# Fitting an antibody to a FeoA family protein

Our starting design is an antibody Fv lying across the strands and neighbouring loops of a bacterial FeoA family protein. Every structure and binding outcome here is computed, not measured.

Target: MNVTDLKPNQKAIIKHIGDLGDLSHRLVELGITCGEIIKLVRVAPLGNPLEVKVHDERIVMRKEDAKKIEVEEL

Starting design: VH: QVQLVQSGAEVKKPGASVKVSCKGSGYEFWRNDIHWVRQAPGQRLEWIGEIFPYDGTPKYNQKFKGRVTLTVDISASTAYMELSSLRSEDTAVYYCARDSDYGPIGIWGQGTLVTVSS VL: DVVMTQSPLSLPVTPGEPASISCRSSQSLVNLYGFKHLNWYLQKPGQSPQLLIYNASNRASGVPDRFSGSGSGTDFTLKISRVEAEDVGVYYCMQDLQEPYTFGQGTKVEIK

Folding the sequences together gives this model.
């Protein structure tokens, strides 16, 4: 299960973060790691990009990056 | 069906406290945030805060921080809002609400009138 | 806090005619990727608010197609193409981009 499987407002626990290229740098700076709760906030009309929230940080990511974030249902 | 059912109307004196309950049914209570919103007579809706029942973590509108306490009892599928040091300005209808499946707040309780009068 | 300003605050309408309600925010409600964090609610007399429009222009389930939303940035509009008696109540815009979430003053729609 990954971030793209969530419904709007659904929260889940981050289990694994794959290689996200440039986005990986931003996540590290924000202290976003495995074990944190991630919320899917919005999805654009065509399914890409997605807006997520971890703690108080809003992050917009491409669907391809969201697929690399494995999550577990609460 | 998803429902939020609130406790009944209350009349309080200034300086007292009030605790409003909000019971959820028709879904897994711990999965969704519960928001609290109030509406004073003739005034706009005002967001008080939210609580995530899964871990009991609250967030508060800074305007109410220090006077409001949000809690949950997961075994009873119930959220609580307690407001202390009541003033006449706190007279309002208090709503609990859950996120809709579209994202924004969309599922509302019936409201609880709290009247603060001396 | 993001200040939400509605116009008009009172809107008497003749049944069957159109209505238009404006909402302006003190800062943009659109993120870098075009997400619009502006929603519309209707509170009918004696009822709890109900969601009408989310993401500026999407109708919630069961909302008639005579309701439409538009706008971007700081300026948003709710339109009712042909007002019916059941549409009376107070309409609120609301932003959920930034905490605290904030509502407009409300627009009271009533039959004249």
């Amino acid at each position: 299960m990954n971030v793209t499987d969530l419904k709007p407002n659904q929260k889940a626990i981050i289990k694994h973060i794959g290689d996200l290229g440039d986005l990986s740098h931003r996540l590290v700076e924000l202290g976003i790691t495995c074990g944190e709760i991630i919320k899917l906030v919005r999805v654009a009309p065509l399914g890409n990009p997605l807006e997520v929230k971890v703690h108080d940080e809003r992050i917009v990511m491409r669907k391809e990056d969201a697929k690399k974030i494995e999550v577990e249902e609460l | 069906q998803v429902q939020l059912v609130q406790s009944g109307a209350e009349v309080k004196k200034p300086g007292a406290s009030v605790k409003v309950s909000c019971k959820g049914s028709g879904y897994e209570f711990w999965r969704n945030d519960i928001h609290w919103v109030r509406q004073a007579p003739g005034q706009r809706l005002e967001w008080i805060g939210e609580i995530f029942p899964y871990d009991g973590t609250p967030k508060y509108n800074q305007k109410f921080k220090g006077r409001v306490t949000l809690t949950v009892d997961i075994s009873a599928s119930t959220a609580y809002m307690e407001l202390s040091s009541l003033r006449s300005e706190d007279t309002a209808v208090y709503y609990c609400a859950r996120d809709s499946d579209y994202g924004p707040i969309g599922i509302w309780g019936q409201g609880t009138l709290v009247t603060v009068s001396s | 806090d993001v200040v939400m300003t509605q116009s008009p605050l009172s809107l008497p309408v003749t049944p069957g005619e159109p209505a238009s309600i404006s909402c302006r925010s003190s800062q943009s409600l659109v993120n870098l990727y075009g997400f619009k964090h502006l929603n519309w609610y209707l509170q009918k007399p004696g009822q709890s608010p109900q969601l009408l429009i989310y993401n500026a222009s999407n109708r919630a389930s069961g909302v008639p197609d005579r309701f439409s939303g538009s706008g971007s940035g700081t300026d948003f509009t709710l339109k009712i193409s042909r007002v019916e008696a059941e549409d009376v109540g107070v309409y609120y815009c609301m932003q959920d981009l930034q905490e605290p979430y904030t509502f407009g003053q409300g627009t009271k729609v009533e039959i004249k």

H: and L: mark the antibody's heavy and light chains, and unprefixed residues belong to the target. Numbering runs sequentially along each chain.

The heavy chain rests aromatic rings on I37 and L74, pairs charges with K11, K39, D56 and E73, and runs CDR-H3 past N9. The light chain covers R42, E51, R58 and V60. Each round mutates the best design so far, the parent sequence, and only improvements carry forward.

## The light-chain rings and the charge pairs

Round 1 is L:Y33W + L:F35L. The tyrosine rests on P49 and V60, while the phenylalanine spans R42, V43, A44, P49, L50 and E51. Does this pair make the antibody stick better?

Prediction: No, it makes binding worse. No reliable pose emerges. Leucine may cover that broad patch poorly, or tryptophan may crowd its edge.

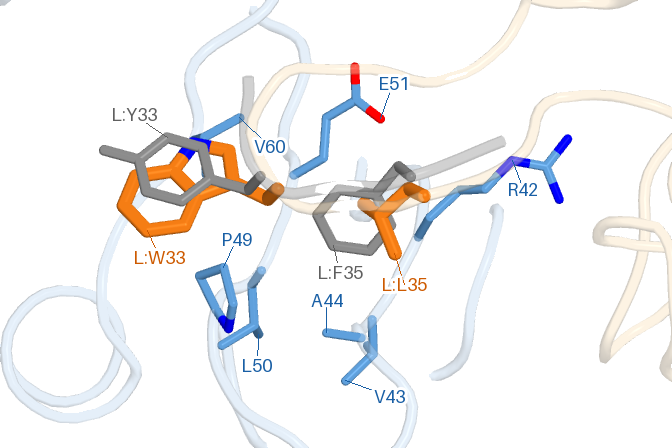
L:Y33W + L:F35L near R42, P49 and V60, with old side chains gray, new ones orange and target residues blue. Dashes in these pictures mark polar contacts in a single prediction; the text goes by what most predictions agree on, which may be fewer bonds.

Round 2 is H:D99S + H:D101S + L:E99D. H:D99 lies against N9, H:D101 grazes P8, and L:E99 pairs with K53 near the like-charged D56. Do these mutations improve or spoil binding?

Prediction: They spoil it badly. The antibody's placement becomes uncertain. Removing two acids and shortening another may weaken its attraction to this lysine-rich face.

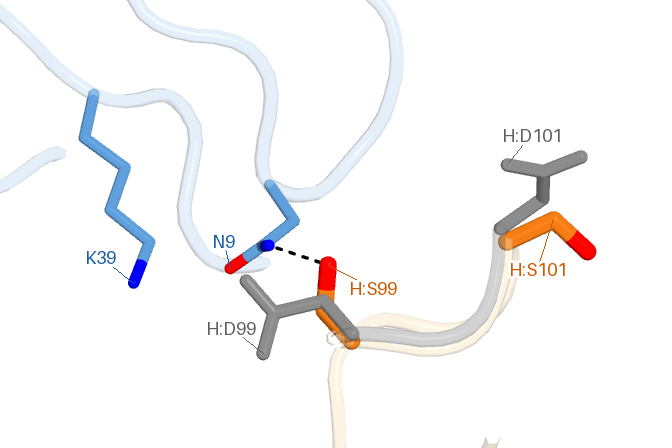
H:D99S + H:D101S beside N9 and K39.

Round 3 is H:R31Y, at an arginine salt-bridged to E73. If this were the only difference from the parent sequence, would binding remain the same?

Prediction: No, it would fall sharply. There is no dependable structure to inspect, but tyrosine lacks the positive charge that E73 probably favors.

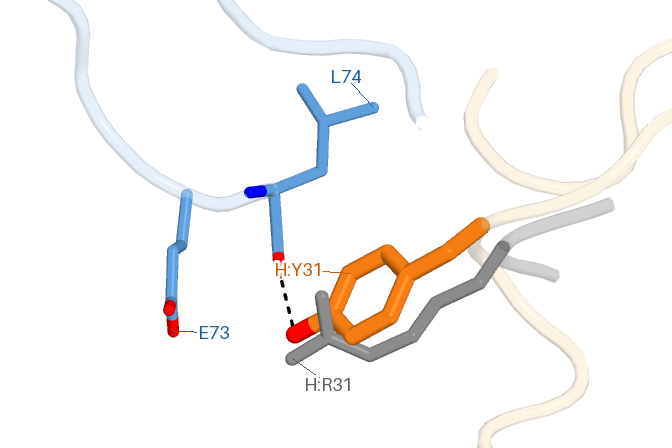
H:R31Y beside E73 and L74.

Round 4 is H:G103D + L:N55D + L:D96N. H:G103 has a backbone hydrogen bond with N9, L:N55 brushes R42, and L:D96 pairs with R42 and has a backbone bond with R58. Is binding unchanged?

Prediction: Yes, roughly. The R42 salt bridge moves to L:D55, and the R58 bond stays. H:D103 loses the N9 bond, while H:D101 reaches K7 and H:Y102 meets P8. Gains and losses seem to cancel.

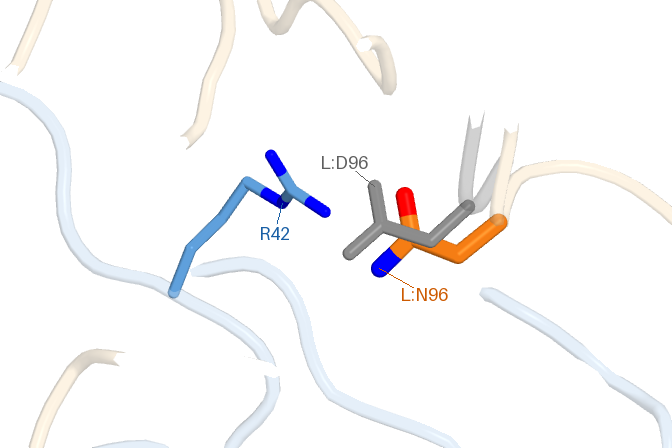
L:D96N beside R42.

## CDR-H3 and the hydrophobic patches

Round 5 is H:P104Q + L:Y33I. The proline skims N9 and R42, and the tyrosine covers P49 and V60. Does the antibody hold on better?

Prediction: No, much worse. With no trustworthy pose, the cause stays open, though proline's rigidity may help shape CDR-H3.

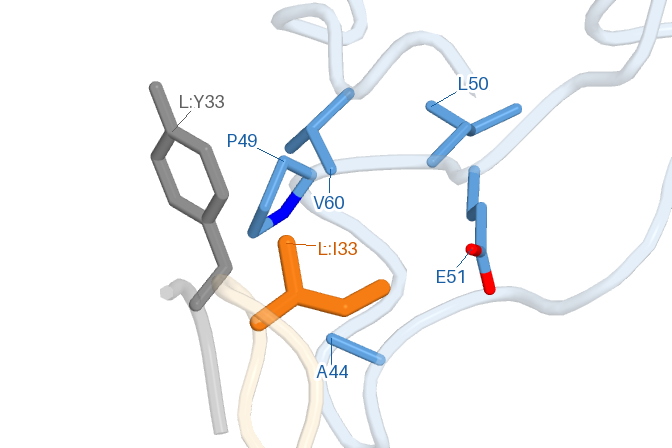
L:Y33I near P49, E51 and V60.

Round 6 is H:Y54L + L:F35N + L:L97D. H:Y54 leans on I37 and L74, L:F35 covers the patch around P49, and L:L97 has a backbone bond with R58. Does the combination help or harm?

Prediction: It harms binding greatly. No clear arrangement emerges. Losing two rings plausibly uncovers nonpolar surface, but we cannot blame any one mutation.

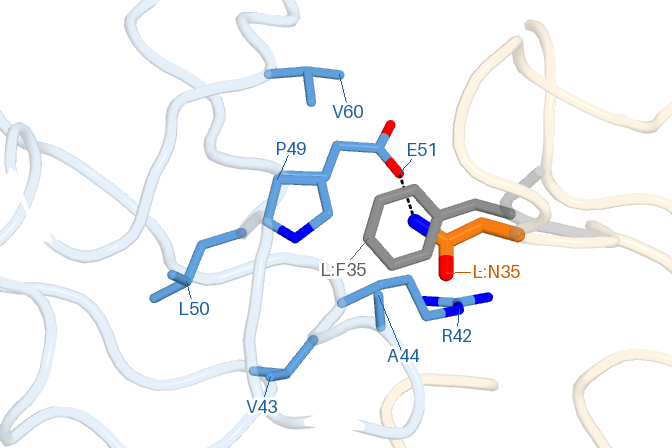
L:F35N among R42, A44, P49 and E51.

Round 7 is H:D101E + L:Y33S. The aspartate just reaches P8, and the tyrosine sits on P49 and V60. With only these differences, would binding stay the same?

Prediction: No, it would increase, and this becomes the parent sequence. H:E101 lies along K7 and forms a salt bridge with it, probably helped by its extra methylene. L:S33 keeps only the V60 contact.

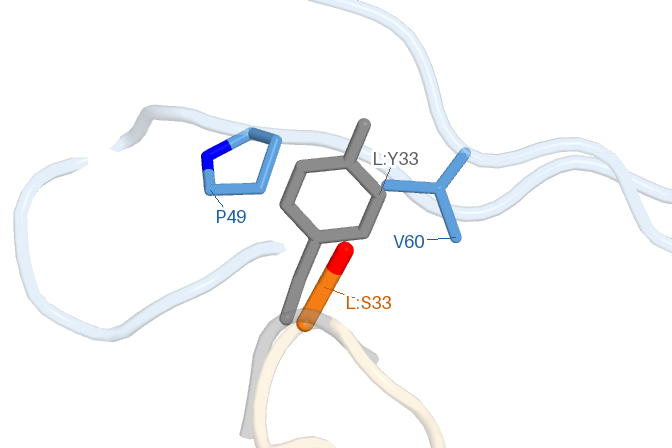
L:Y33S beside P49 and V60.

Round 8 is L:S33Y, returning tyrosine where serine touches V60. Does it leave binding unchanged?

Prediction: Yes, essentially, so serine stays. The ring also contacts just V60. Since this reversal matters so little, H:D101E probably explains the previous gain.

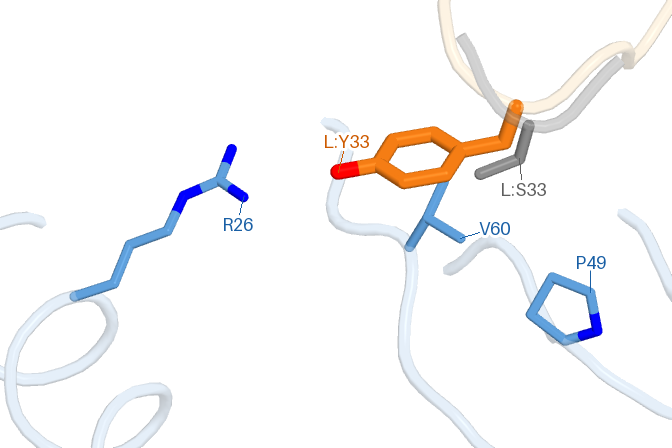
L:S33Y with R26, P49 and V60.

Round 9 is H:Y54F, removing the hydroxyl from the ring on I37 and L74. Does the antibody stick better?

Prediction: No, binding stays roughly where it was. Phenylalanine keeps both contacts and adds I13, suggesting the hydroxyl is dispensable.

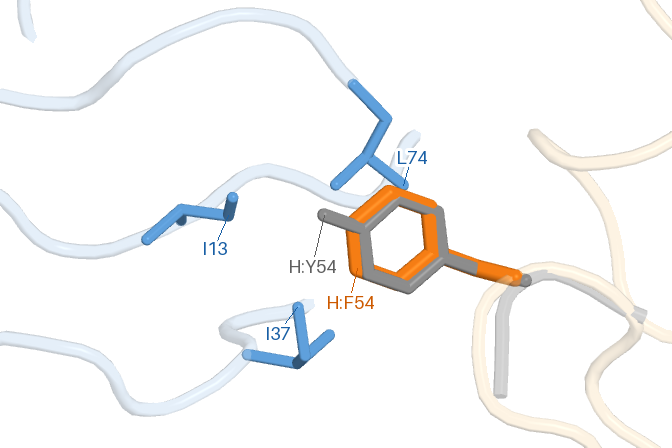
H:Y54F among I13, I37 and L74.

Round 10 is H:W30T. In the current parent sequence, this tryptophan rests on L74 and hydrogen-bonds to its backbone. Does threonine improve or spoil binding?

Prediction: It seems to do neither. Threonine hardly reaches L74, and L:F35 leaves V43. However, H:R31 and H:N32 gain bonds to the backbones of K11 and N9, respectively, and H:Y54 meets I13, which may compensate.

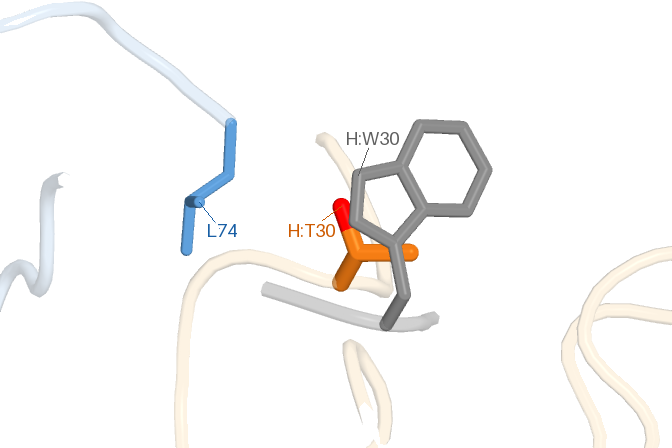
H:W30T beside L74.

## Around N9, R42 and E51

Round 11 is H:P104W + L:N31G. The proline lightly touches N9, and the asparagine hydrogen-bonds to E51. All else being equal, would binding hold steady?

Prediction: No, it would drop steeply. The pose is unresolved. Tryptophan could distort CDR-H3, while glycine gives up a polar side chain and could loosen CDR-L1.

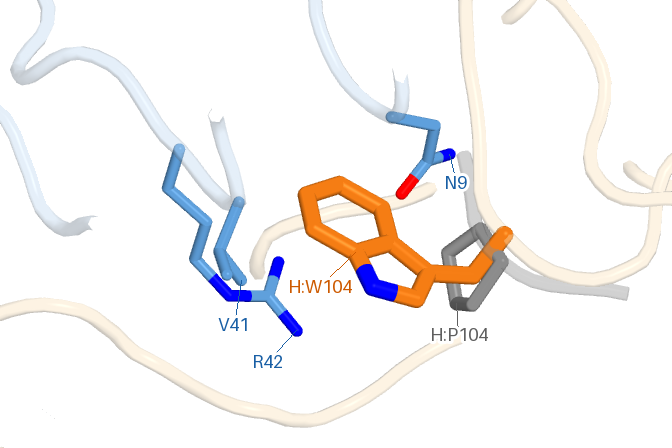
H:P104W near N9, V41 and R42.

Round 12 is H:N32Q + H:F52Y + H:G103Q. H:N32 and H:G103 graze N9, while H:F52 nestles against K11, I37 and L74. Is binding left as it was?

Prediction: No, it goes far down. No reliable contacts are available to explain why. All three side chains grow, so crowding is one possibility.

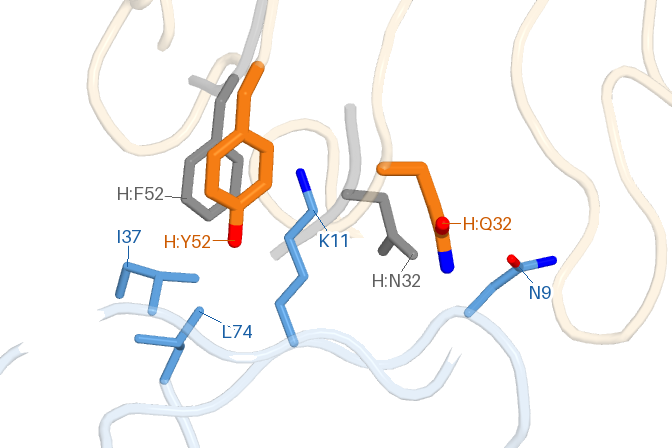
H:N32Q + H:F52Y with N9, K11, I37 and L74.

Round 13 is L:H37Y. The histidine lies against R42 and hydrogen-bonds to both R42 and E51. Does tyrosine give a better grip?

Prediction: Yes, it improves binding and joins the parent sequence. Tyrosine contacts R42, E51 and R58 and bonds to E51, while L:N55 picks up a hydrogen bond to R42. The larger ring's coverage apparently outweighs losing the L:N31 bond to E51 and the L:E99 salt bridge with K53.

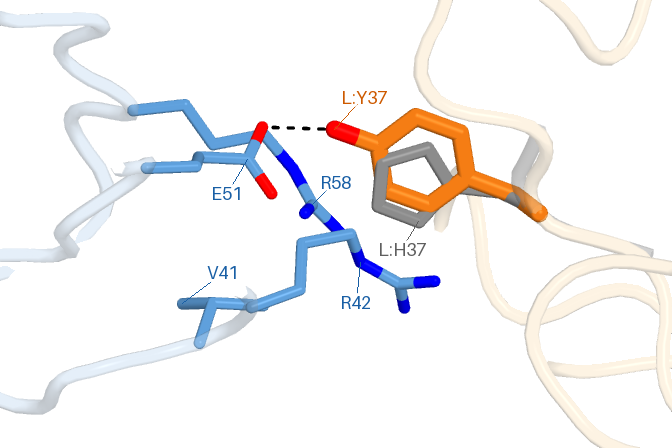
L:H37Y among V41, R42, E51 and R58.

Round 14 is H:Y102E + L:S33Y + L:D96E. H:Y102 has no consistent target partner, L:S33 touches V60, and L:D96 engages R42 and R58. Does this set strengthen or weaken binding?

Prediction: It strengthens it, and all three mutations carry forward. H:E102 only brushes N9, and the other two keep the same partners, so the contacts do not explain the gain. Extra negative charge or an easier reach to R42 might contribute.

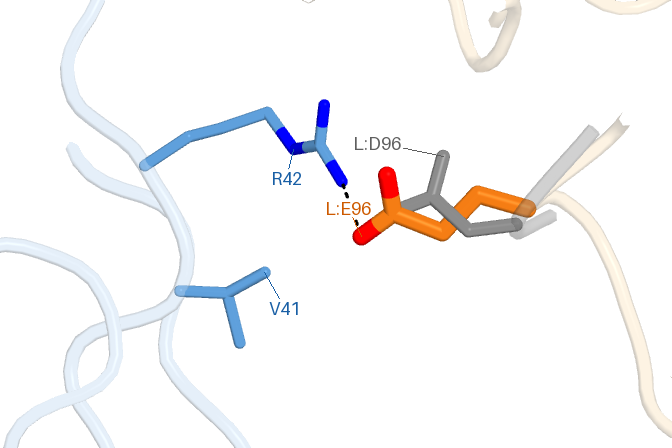
L:D96E beside V41 and R42.

## The heavy-chain loops, from K7 to L74

Round 15 is H:W30T + H:E101G + H:G103I. H:W30 holds L74, H:E101 pairs with K7, and H:G103 has a backbone bond with N9. With nothing else changed, would binding remain the same?

Prediction: No, it would decrease greatly. H:T30 and H:I103 scarcely reach their partners, and the K7 salt bridge disappears. H:G101 gains a backbone bond with N9, but H:S100 loses its own, and L:F35 leaves P49 and V60. Because H:W30T alone is tolerated in round 10, the CDR-H3 mutations are the likelier cause.

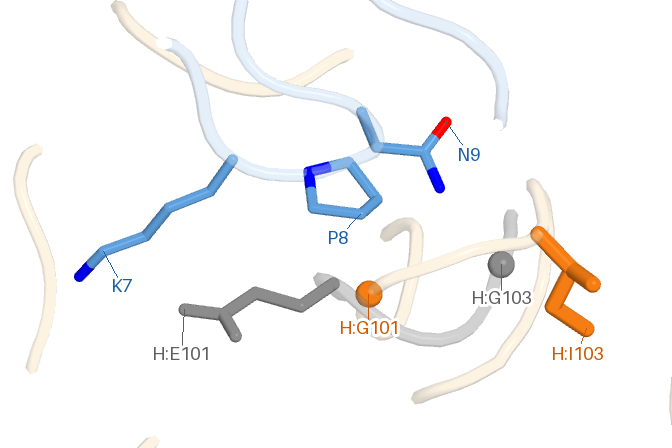
H:E101G + H:G103I along K7, P8 and N9.

Round 16 is H:Y54P, at the ring lying on I37 and L74. Does it leave binding unchanged?

Prediction: No, binding falls a long way. Proline keeps only L74. H:F52 also loses I37, H:R31 loses its bond to L74, and L:F35 leaves P49, although L:Y33 regains P49 and L:E99 regains K53. Since phenylalanine is tolerated here, the missing aromatic ring or an altered backbone probably does the damage.

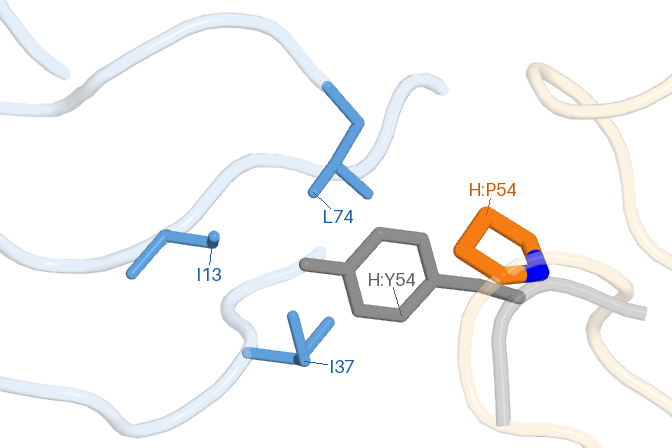
H:Y54P among I13, I37 and L74.

Round 17 is H:G103I + H:P104N + L:N55I. The glycine has a backbone bond with N9, the proline skims N9, and the asparagine hydrogen-bonds to R42. Does the antibody stick better?

Prediction: No, far worse. H:I103 keeps the N9 bond, H:N104 bonds to K39, and L:K36 gains a backbone bond with R42. But L:I55 merely rests on R42, H:D99 loses a salt bridge with K39, H:E101 no longer lies along K7, and H:W30 loses its L74 bond. A reshaped CDR-H3 may be disturbing its neighbours.

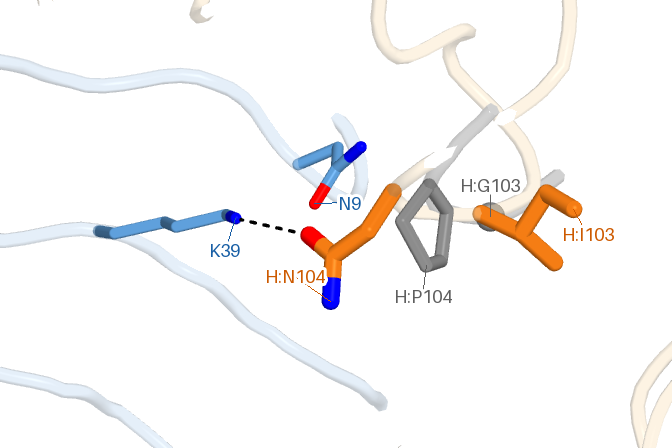
H:G103I + H:P104N beside N9 and K39.

Round 18 is H:R31D. The arginine pairs with E73 and hydrogen-bonds to the L74 backbone. Does aspartate improve or spoil binding?

Prediction: It spoils it severely. Aspartate only grazes K11 and L74, probably repelled by E73. The bonds from H:W30 to L74 and H:G103 to N9 also go, while L:Y33 gains P49 and L:K36 gains R42.

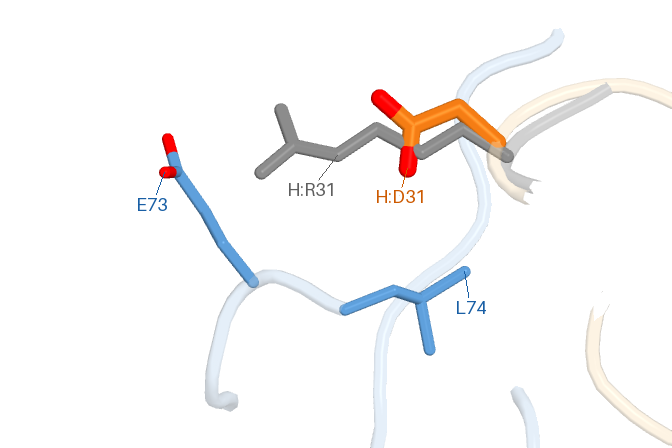
H:R31D beside E73 and L74.

## The whole interface

The best design comes from round 14 and is predicted to bind far better than the start. It carries H:D101E + H:Y102E + L:H37Y + L:D96E, with L:Y33 back as it began.

Final design: VH: QVQLVQSGAEVKKPGASVKVSCKGSGYEFWRNDIHWVRQAPGQRLEWIGEIFPYDGTPKYNQKFKGRVTLTVDISASTAYMELSSLRSEDTAVYYCARDSEEGPIGIWGQGTLVTVSS VL: DVVMTQSPLSLPVTPGEPASISCRSSQSLVNLYGFKYLNWYLQKPGQSPQLLIYNASNRASGVPDRFSGSGSGTDFTLKISRVEAEDVGVYYCMQELQEPYTFGQGTKVEIK

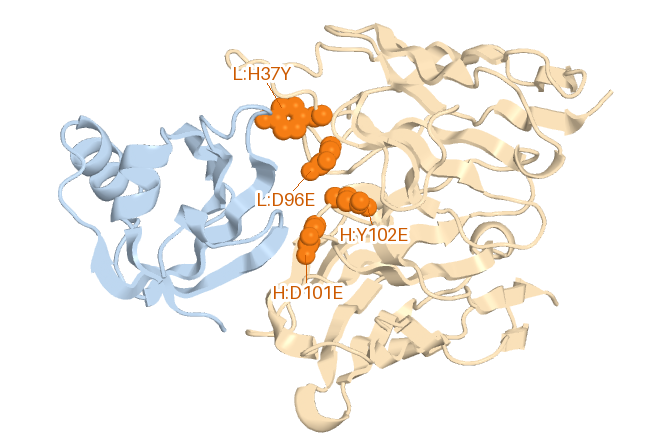
The final complex, with the target pale blue, the antibody pale orange and side chains that differ from the start as orange spheres.

So what does this target want? The predictions favor matched charges: arginine at H:31 facing E73, and glutamate at H:101 reaching K7. The best design also places acids at H:33 and H:99 by the K11 and K39 patch, and at L:96 against R42, though none is tested alone.

They also favor aromatic rings, with tyrosine at L:37 across R42, E51 and R58, and tyrosine or phenylalanine at H:54 on I37 and L74. H:F52 and L:F35 look worth keeping, on the evidence of combined mutations. Other rings matter less, since L:33 accepts serine and H:30 accepts threonine.

What should we avoid? The clearest predicted penalties come from tyrosine or aspartate at H:31 and proline at H:54. CDR-H3 beside N9 also calls for care. Aspartate at H:103 is tolerated in one combination, but every variant with glutamine or isoleucine there, or without proline at H:104, is predicted to bind far worse.